# A minibinder for a SoxY domain

The target was an Ig-like SoxY domain-containing protein from Hyphomonadaceae.

Target sequence: MPHDDHAPTTYRWTRRAFLASTGIVSIASALSPLASATPEDADQAIHDIFGDRPINKGKVTVTLPPIAENGNSVPVGITVDSPMTDESFVEQIVVLSPRNPIATIARFHLGPHTGRAEISTRVRMAGTQTLRVVAEMNDGTLWSGTGSTYVTLAACIIG

Starting binder sequence: QIYVDPVDEDEIEVVLNPNKDKDKSTYVTVNGDVVSTKITDPEDGKTYILTIDENGKVTIEEV

The predicted pose of the binder on its target:
């Protein structure tokens, strides 16, 4: 391994974007009042990414614990019904929060060589909410699913 | 080969592909509300965990 942090490999983020070195990612919105996004902010983020394309319900399964006892690290599972072949695959999965300060939490870009249309992630949640997940298929269609969790200890959002 | 690039002031992009061409890569753009995510590199079939700490420091480990 060219850059060592014992095995496994650890990289530090850098603006030069190659191998990790010490860099500063400024998330300046952490100094703002603890404003929450709204469902409308999530709708706007979807429109900014996908335009006016219709979003169908289906194919996307979002798994959240029914109760998240610690909002600082909530496991989120996402599975999209796709064989991930050259003929049929997921191009993008977008995770949106109607309550965190920034609605677009993550965008995953996949291709048929990615293997499985399955995401395992952990996110900070500002409170009880329903996450929205939109998948863009290679045929240009959009599909969506949701998952809800009740959060007993809200995250300290750096967002 | 893993590359981390800031997209703007509140997002980072992480690319998993030794070939460095985004058109042939799996990659993720995340904001600071992502604590961690698992990413599988299609070239080697291995799964990595991307972790972002409270200061925005990114680490990547094979799981």
């Amino acid at each position: 391994m060219p850059h060592d942090d014992h095995a496994p490999t650890t990289y530090r983020w850098t603006r030069r974007a190659f191998l990790a070195s010490t860099g500063i990612v400024s998330i300046a919105s952490a100094l703002s009042p603890l404003a929450s996004a709204t469902p409308e902010d999530a709708d706007q983020a979807i429109h900014d990414i996908f335009g006016d394309r219709p979003i169908n319900k289906g194919k996307v399964t979002v798994t959240l614990p029914p109760i998240a006892e610690n909002g600082n690290s909530v496991p989120v599972g996402i599975t999209v019904d796709s064989p991930m072949t050259d003929e049929s695959f997921v191009e993008q999965i977008v995770v949106l929060s109607p309550r965190n300060p920034i609605a677009t939490i993550a965008r995953f870009h996949l291709g048929p060589h990615t293997g499985r249309a399955e995401i395992s992630t952990r996110v900070r949640m500002a409170g009880t909410q329903t996450l929205r997940v939109v998948a863009e298929m290679n045929d240009g269609t959009l599909w969506s699913g949701t998952g809800s969790t009740y959060v007993t200890l809200a995250a300290c959002i750096i967002g | 080969q893993i590359y981390v690039d800031p997209v703007d002031e509140d997002e980072i992009e992480v690319v998993l592909n030794p070939n460095k061409d985004k058109d042939k890569s799996t990659y993720v753009t995340v904001n600071g509300d992502v604590v961690s995510t698992k990413i599988t590199d299609p070239e080697d079939g291995k799964t990595y965990i991307l972790t972002i700490d409270e200061n925005g420091k990114v680490t990547i480990e094979e799981v």

Every structure and outcome described here was predicted by computation, and none was measured.

## 1. K to V at position 38

The binder's K38, in its fourth strand, lay against target S120 and shared a backbone hydrogen bond with it. With valine there, the predicted affinity held steady. The pose shifted, but V38 kept both contacts, suggesting that neither needed lysine's length or charge. The starting design remained the running best.

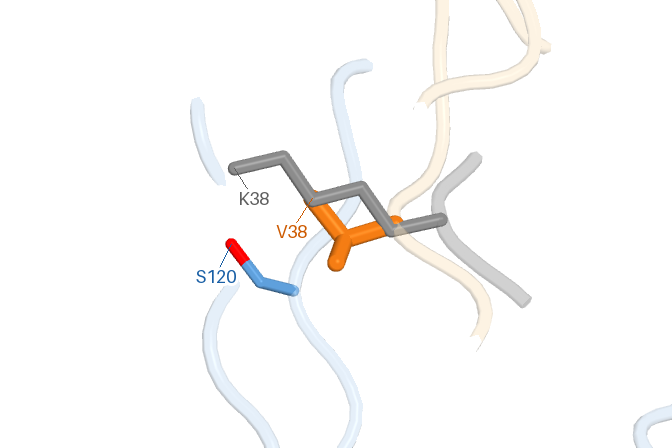
K to V at position 38 beside target S120, with the old side chain gray, the new one orange and the target blue. Dashes in these pictures mark polar contacts in a single prediction; a bond that most other predictions lack is treated as absent in the text.

## 2. D to E at position 33

In a binder loop, D33 touched and hydrogen-bonded to target N100, while its backbone paired with target R124. Next to the running best, the glutamate candidate was predicted to bind far worse, and it was dropped. No reliable pose emerged. Since the charge was unchanged, one extra methylene may have carried the carboxylate past its partner.

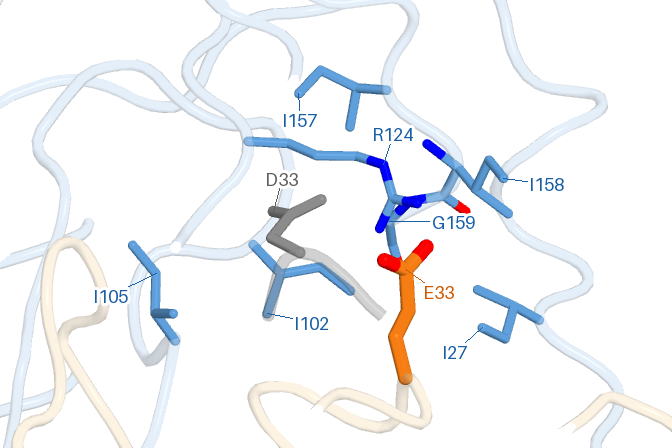
D to E at position 33, overlaid on the earlier pose, with target residues including I102, I105 and R124.

## 3. Y to K at position 27

The binder's Y27, in the third strand, rested on target H109 and paired with its backbone. After the swap to lysine, the modelled interface was plausibly far more stable. K27 kept both contacts, and in the shifted pose binder T26 gained a hydrogen bond to the H109 backbone. A flexible chain perhaps let the strands settle together better than a rigid ring had. This candidate became the running best.

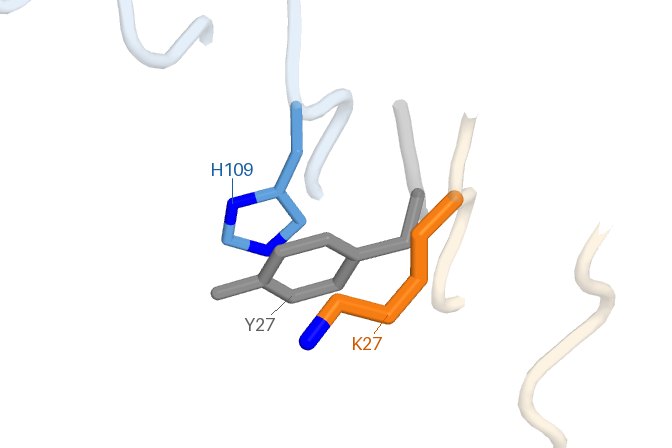
Y to K at position 27, with target H109.

## 4. D to E at position 10

The binder's loop residue D10 leaned on target I102. For the glutamate candidate, the computed affinity was about the same, and the swap was not kept. E10 still met I102 despite a shift in pose. This contact probably demanded less exact geometry than the hydrogen bond at position 33.

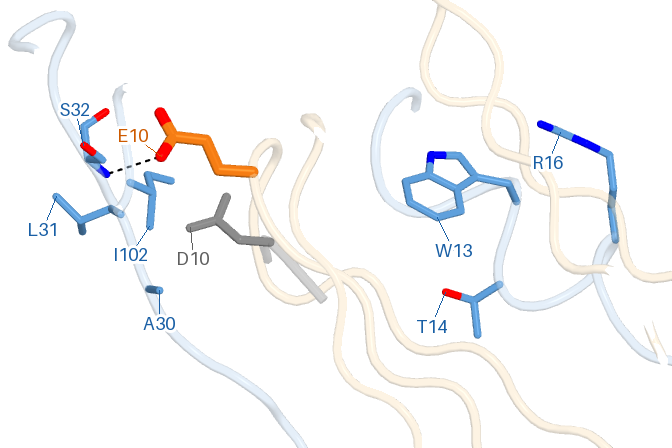
D to E at position 10, with target residues including W13, T14 and I102.

## 5. N to I at position 31

N31, in the binder's third strand, hydrogen-bonded to the backbone of target T104, paired with that of I105 and lay against I105. The isoleucine candidate was predicted to bind far worse than the running best and was discarded.

I31 touched target T104, I105 and R107, but both hydrogen bonds vanished, as did the one from binder T26 to H109. New packing elsewhere in the shifted pose apparently could not compensate. A hydrocarbon side chain cannot replace an amide as a partner for exposed backbone.

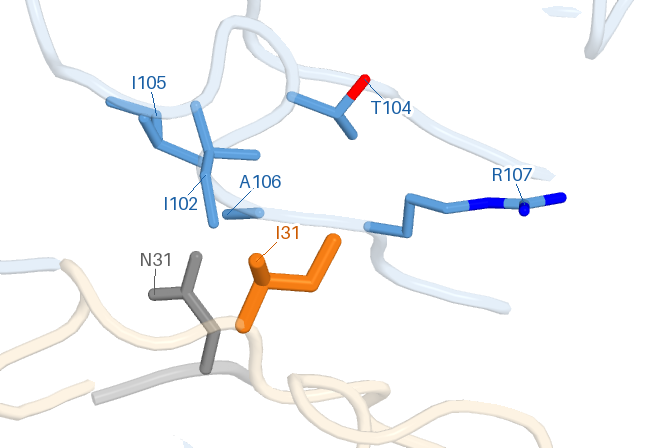
N to I at position 31, with target I102, T104, I105, A106 and R107.

## 6. D to N at position 53

D53, in the binder's fifth strand, had no lasting contact with the target. With asparagine, the modelled interface was plausibly as stable as before. N53 only grazed target R124, so the lost charge probably mattered little this far out. The running best stood.

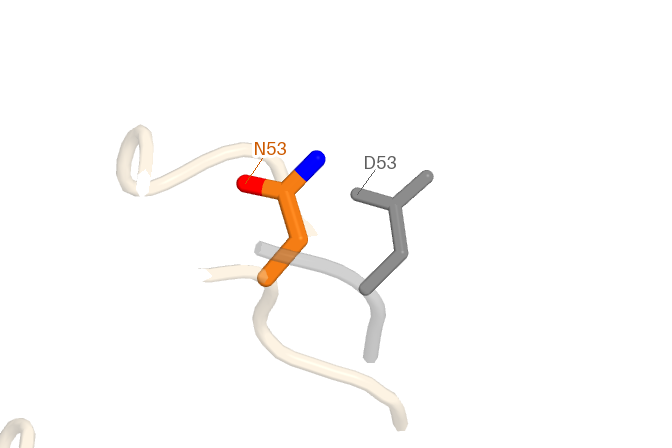
D to N at position 53, with no target residue near enough to be drawn.

## 7. G to A at position 56

G56, in the binder's sixth strand, brushed target Y11 and W13. For the alanine candidate, the predicted affinity held level. A56 settled against target W13 and R15, so there seemed to be room for a methyl group but little reward for it. Glycine was retained.

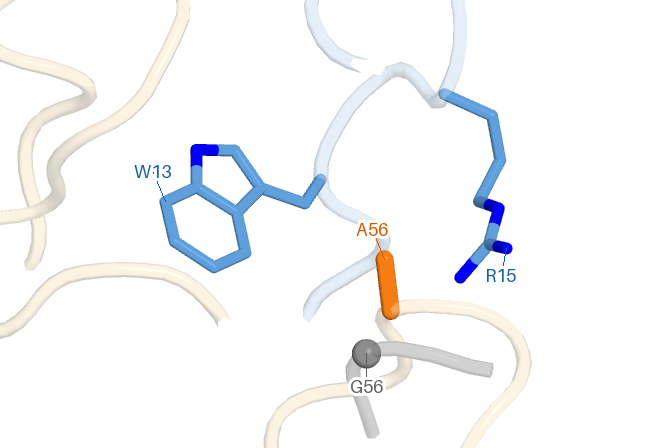
G to A at position 56, with target W13 and R15.

## 8. V to F at position 30

The binder's V30, in the third strand, made only glancing contact with target I105 and A106. Next to the running best, the phenylalanine candidate was expected to bind worse, and it was set aside. F30 pressed on A106, but the pose moved and binder I12 lost its contact with target W13. The ring may have found room only by displacing the binder.

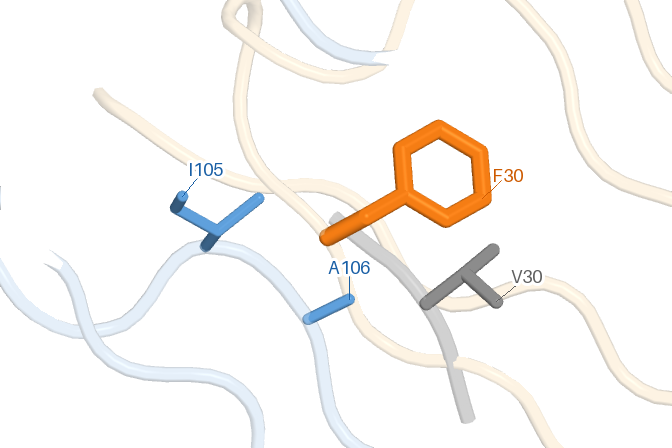
V to F at position 30, with target I105 and A106.

## 9. T to W at position 37

T37, in the binder's fourth strand, sat against target F108 and T121 and hydrogen-bonded to the S120 backbone. After the swap to tryptophan, the modelled interface was plausibly less stable, so threonine stayed. W37 kept the packing, and binder Y3 reached target H3, but the bond to S120 disappeared along with that from binder T26 to H109. Threonine probably suited this site by offering both a methyl and a hydroxyl in little space.

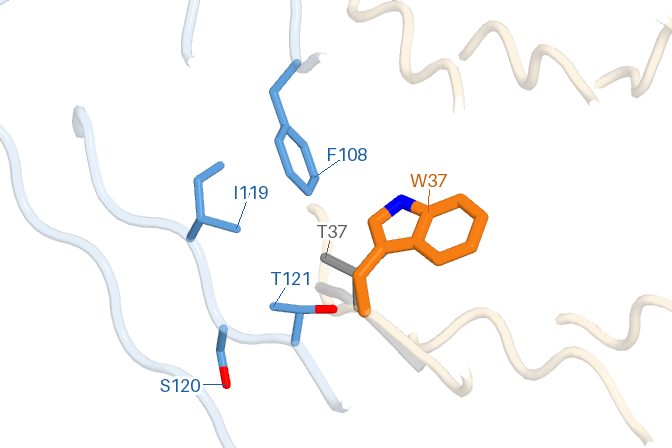
T to W at position 37, with target F108, I119, S120 and T121.

## 10. V to Q at position 28

The binder's V28, in the third strand, lay against target F108. For the glutamine candidate, the predicted affinity declined, and the swap was rejected. Q28 still touched F108, and binder P6 now met target W13, but binder T37 lost both its F108 contact and its bond to S120. A longer, polar side chain seemed to disturb the residues sharing this aromatic ring.

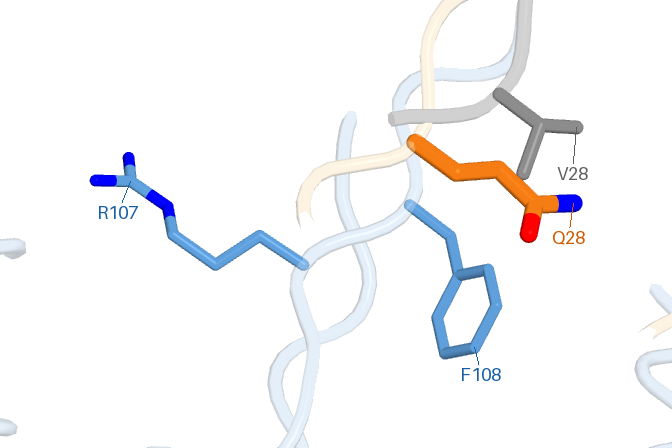
V to Q at position 28, with target R107 and F108.

## 11. V to W at position 28

The same valine on target F108 was next replaced by tryptophan. This candidate was predicted to bind worse than the running best and was not kept. W28 reached F108, but the pose shifted. Although binder V30 gained contact with target A106, binder T37 lost F108, V34 lost I105 and T26 lost its bond to H109. Both replacements for V28 had dislodged T37, suggesting that the site needed compactness and that hydrophobicity alone was insufficient.

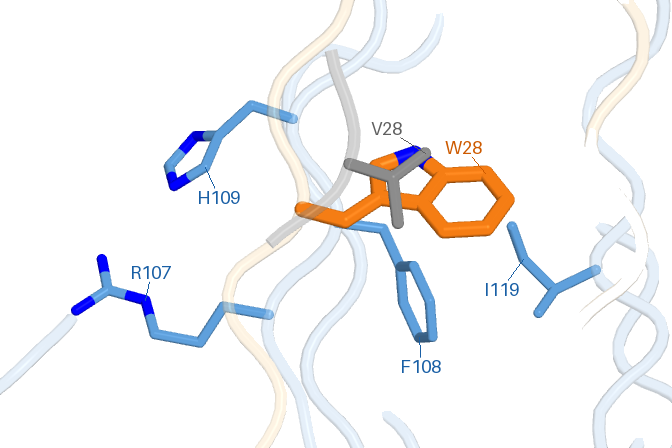
V to W at position 28, with target R107, F108, H109 and I119.

## 12. S to G at position 36

S36, in the binder's fourth strand, used its backbone to hydrogen-bond with target T121 and R122. With glycine, the modelled interface was plausibly far less stable, and the candidate was dropped. It yielded no trustworthy pose. Glycine can form the same backbone bonds, but its flexibility may have loosened the strand that presented them.

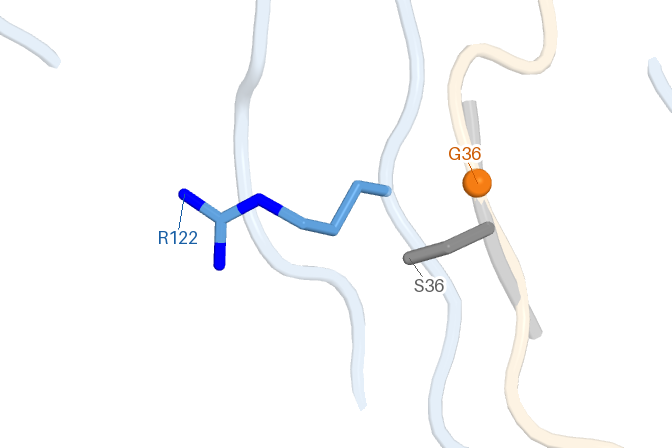
S to G at position 36, with target R122.

## 13. T to I at position 29

The binder's T29, in the third strand, paired backbone to backbone with target R107. For the isoleucine candidate, the predicted affinity improved. The pose shifted and I29 kept the same bond, so the contacts did not explain the gain. Isoleucine's strong preference for strands may have helped. This candidate, which also carried K27, became the running best.

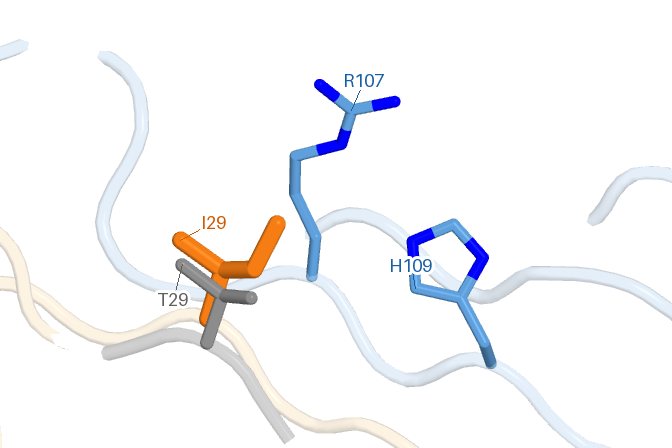
T to I at position 29, with target R107 and H109.

## 14. P to K at position 6

P6, in the binder's first strand, had no consistent target contact. Next to the running best, the lysine candidate was predicted to bind better. K6 merely skimmed target W13, while binder P42 gained contact with target T114. The benefit was possibly indirect, since replacing proline restores a backbone NH and relaxes a constraint on the strand. K6 joined K27 and I29 in the new running best.

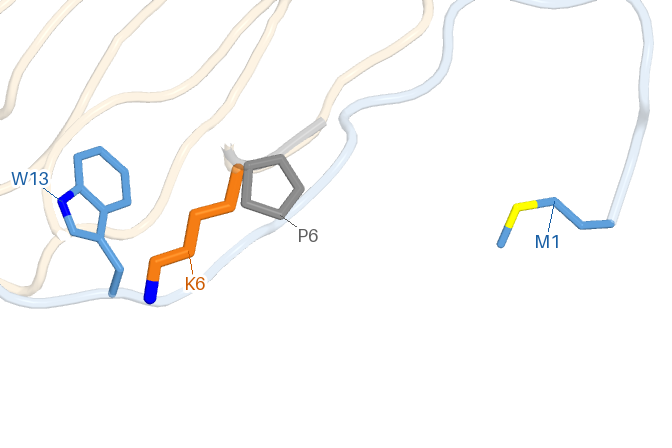
P to K at position 6, with target M1 and W13.

## 15. E to F at position 9

The binder's loop residue E9 lightly touched target W13 and T14. After the swap to phenylalanine, the modelled interface was plausibly far less stable, and glutamate was retained. F9 found no steady partner. In the shifted pose, binder D33 gained packing on target N100, but binder I12 lost W13, V35 lost S73 and T26 lost its bond to H109. An aromatic ring in this acidic loop may have rearranged it, with effects well beyond the site.

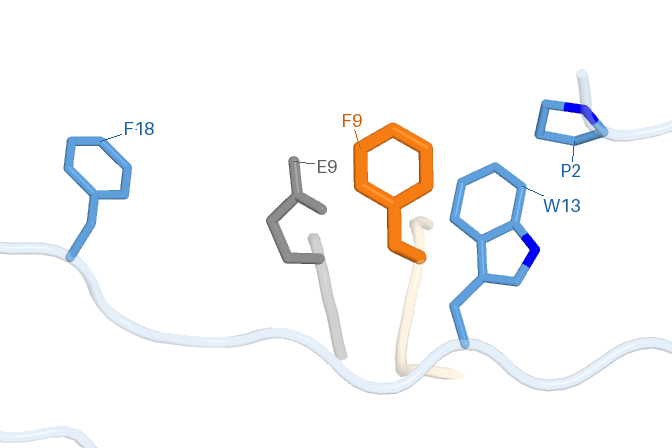
E to F at position 9, with target P2, W13 and F18.

## 16. K to Y at position 27

The binder's K27 lay on target H109 and paired with its backbone, and this swap restored the original tyrosine. The predicted affinity fell steeply, so lysine stayed. Y27 kept both contacts and even added a hydrogen bond to H109. However, binder T26 lost its bond to the H109 backbone, V35 lost target S73, and P42 moved from target T114 to H113. Mirroring the third candidate, this supported the idea that tyrosine hindered the fit of its neighbors.

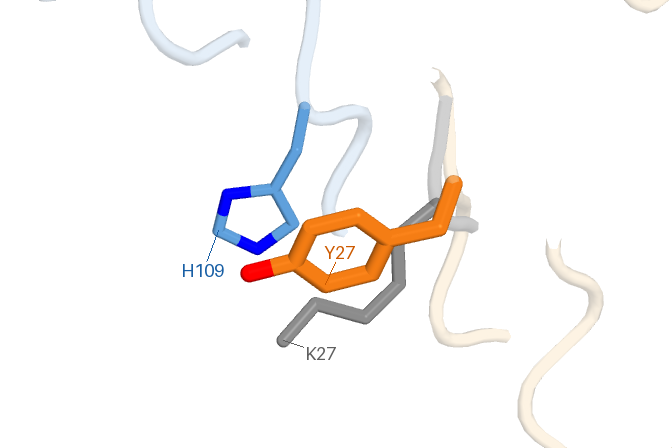
K to Y at position 27, with target H109.

## 17. P to S at position 42

P42, in a binder loop, rested on target T114. Next to the running best, the serine candidate was predicted to bind far worse, and it was discarded. The pose shifted as S42 packed on and hydrogen-bonded to target H113, which also drew bonds from binder S25 and T26. Meanwhile binder D23 lost target P112, V35 lost S73 and T26 lost H109. Proline's rigidity had probably maintained an arrangement worth more than the new bonds.

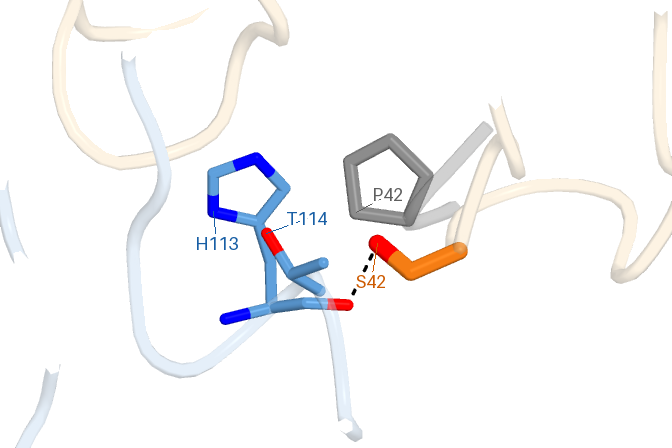
P to S at position 42, with the old binder overlaid on the new pose beside target H113 and T114.

## The final design and the target's preferences

The best design overall was the fourteenth candidate, combining Y to K at position 27, T to I at position 29 and P to K at position 6. It was predicted to bind far better than the start, with a confidently modelled interface.

Final binder sequence: QIYVDKVDEDEIEVVLNPNKDKDKSTKVIVNGDVVSTKITDPEDGKTYILTIDENGKVTIEEV

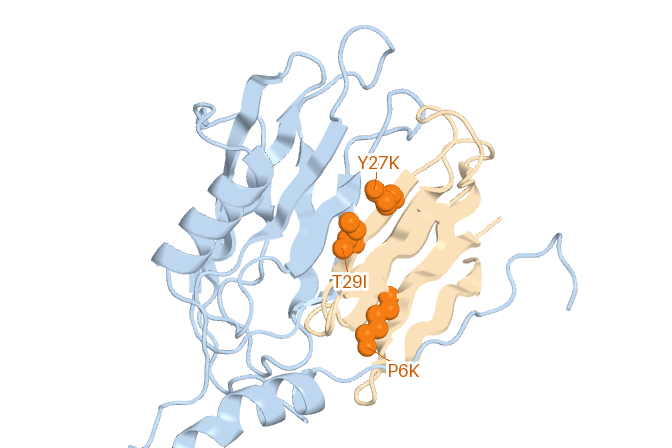
The final complex, with the target pale blue, the binder pale orange and the side chains changed from the start as orange spheres.

The predictions favored a binder that paired with two stretches of target backbone. Binder positions 27, 29 and 31 bonded to target H109, R107 and I105, while positions 33, 35, 36 and 38 ran along R124 to S120. At the margin, binder I12 and I52 lay against target W13.

Among the side chains tried, the predictions preferred flexible lysine at 27, strand-forming isoleucine at 29, and compact residues at 28, 30 and 37, with V28 and T37 sharing target F108. They favored short polar groups at 31 and 33: asparagine for the T104 backbone, and aspartate for N100 and, in the final model, a salt bridge with target R15. Proline suited the loop at 42, whereas lysine did better in the strand at 6. Positions 10, 38, 53 and 56 tolerated the swaps tested.

The predictions disfavored aromatic rings at 9, 27, 28, 30 and 37, a longer acid at 33, a hydrophobe at 31 and glycine at 36. Every candidate that lost the bond from binder T26 to the target's H109 backbone fared worse, and added contacts counted for little when they disturbed the pairing of the strands.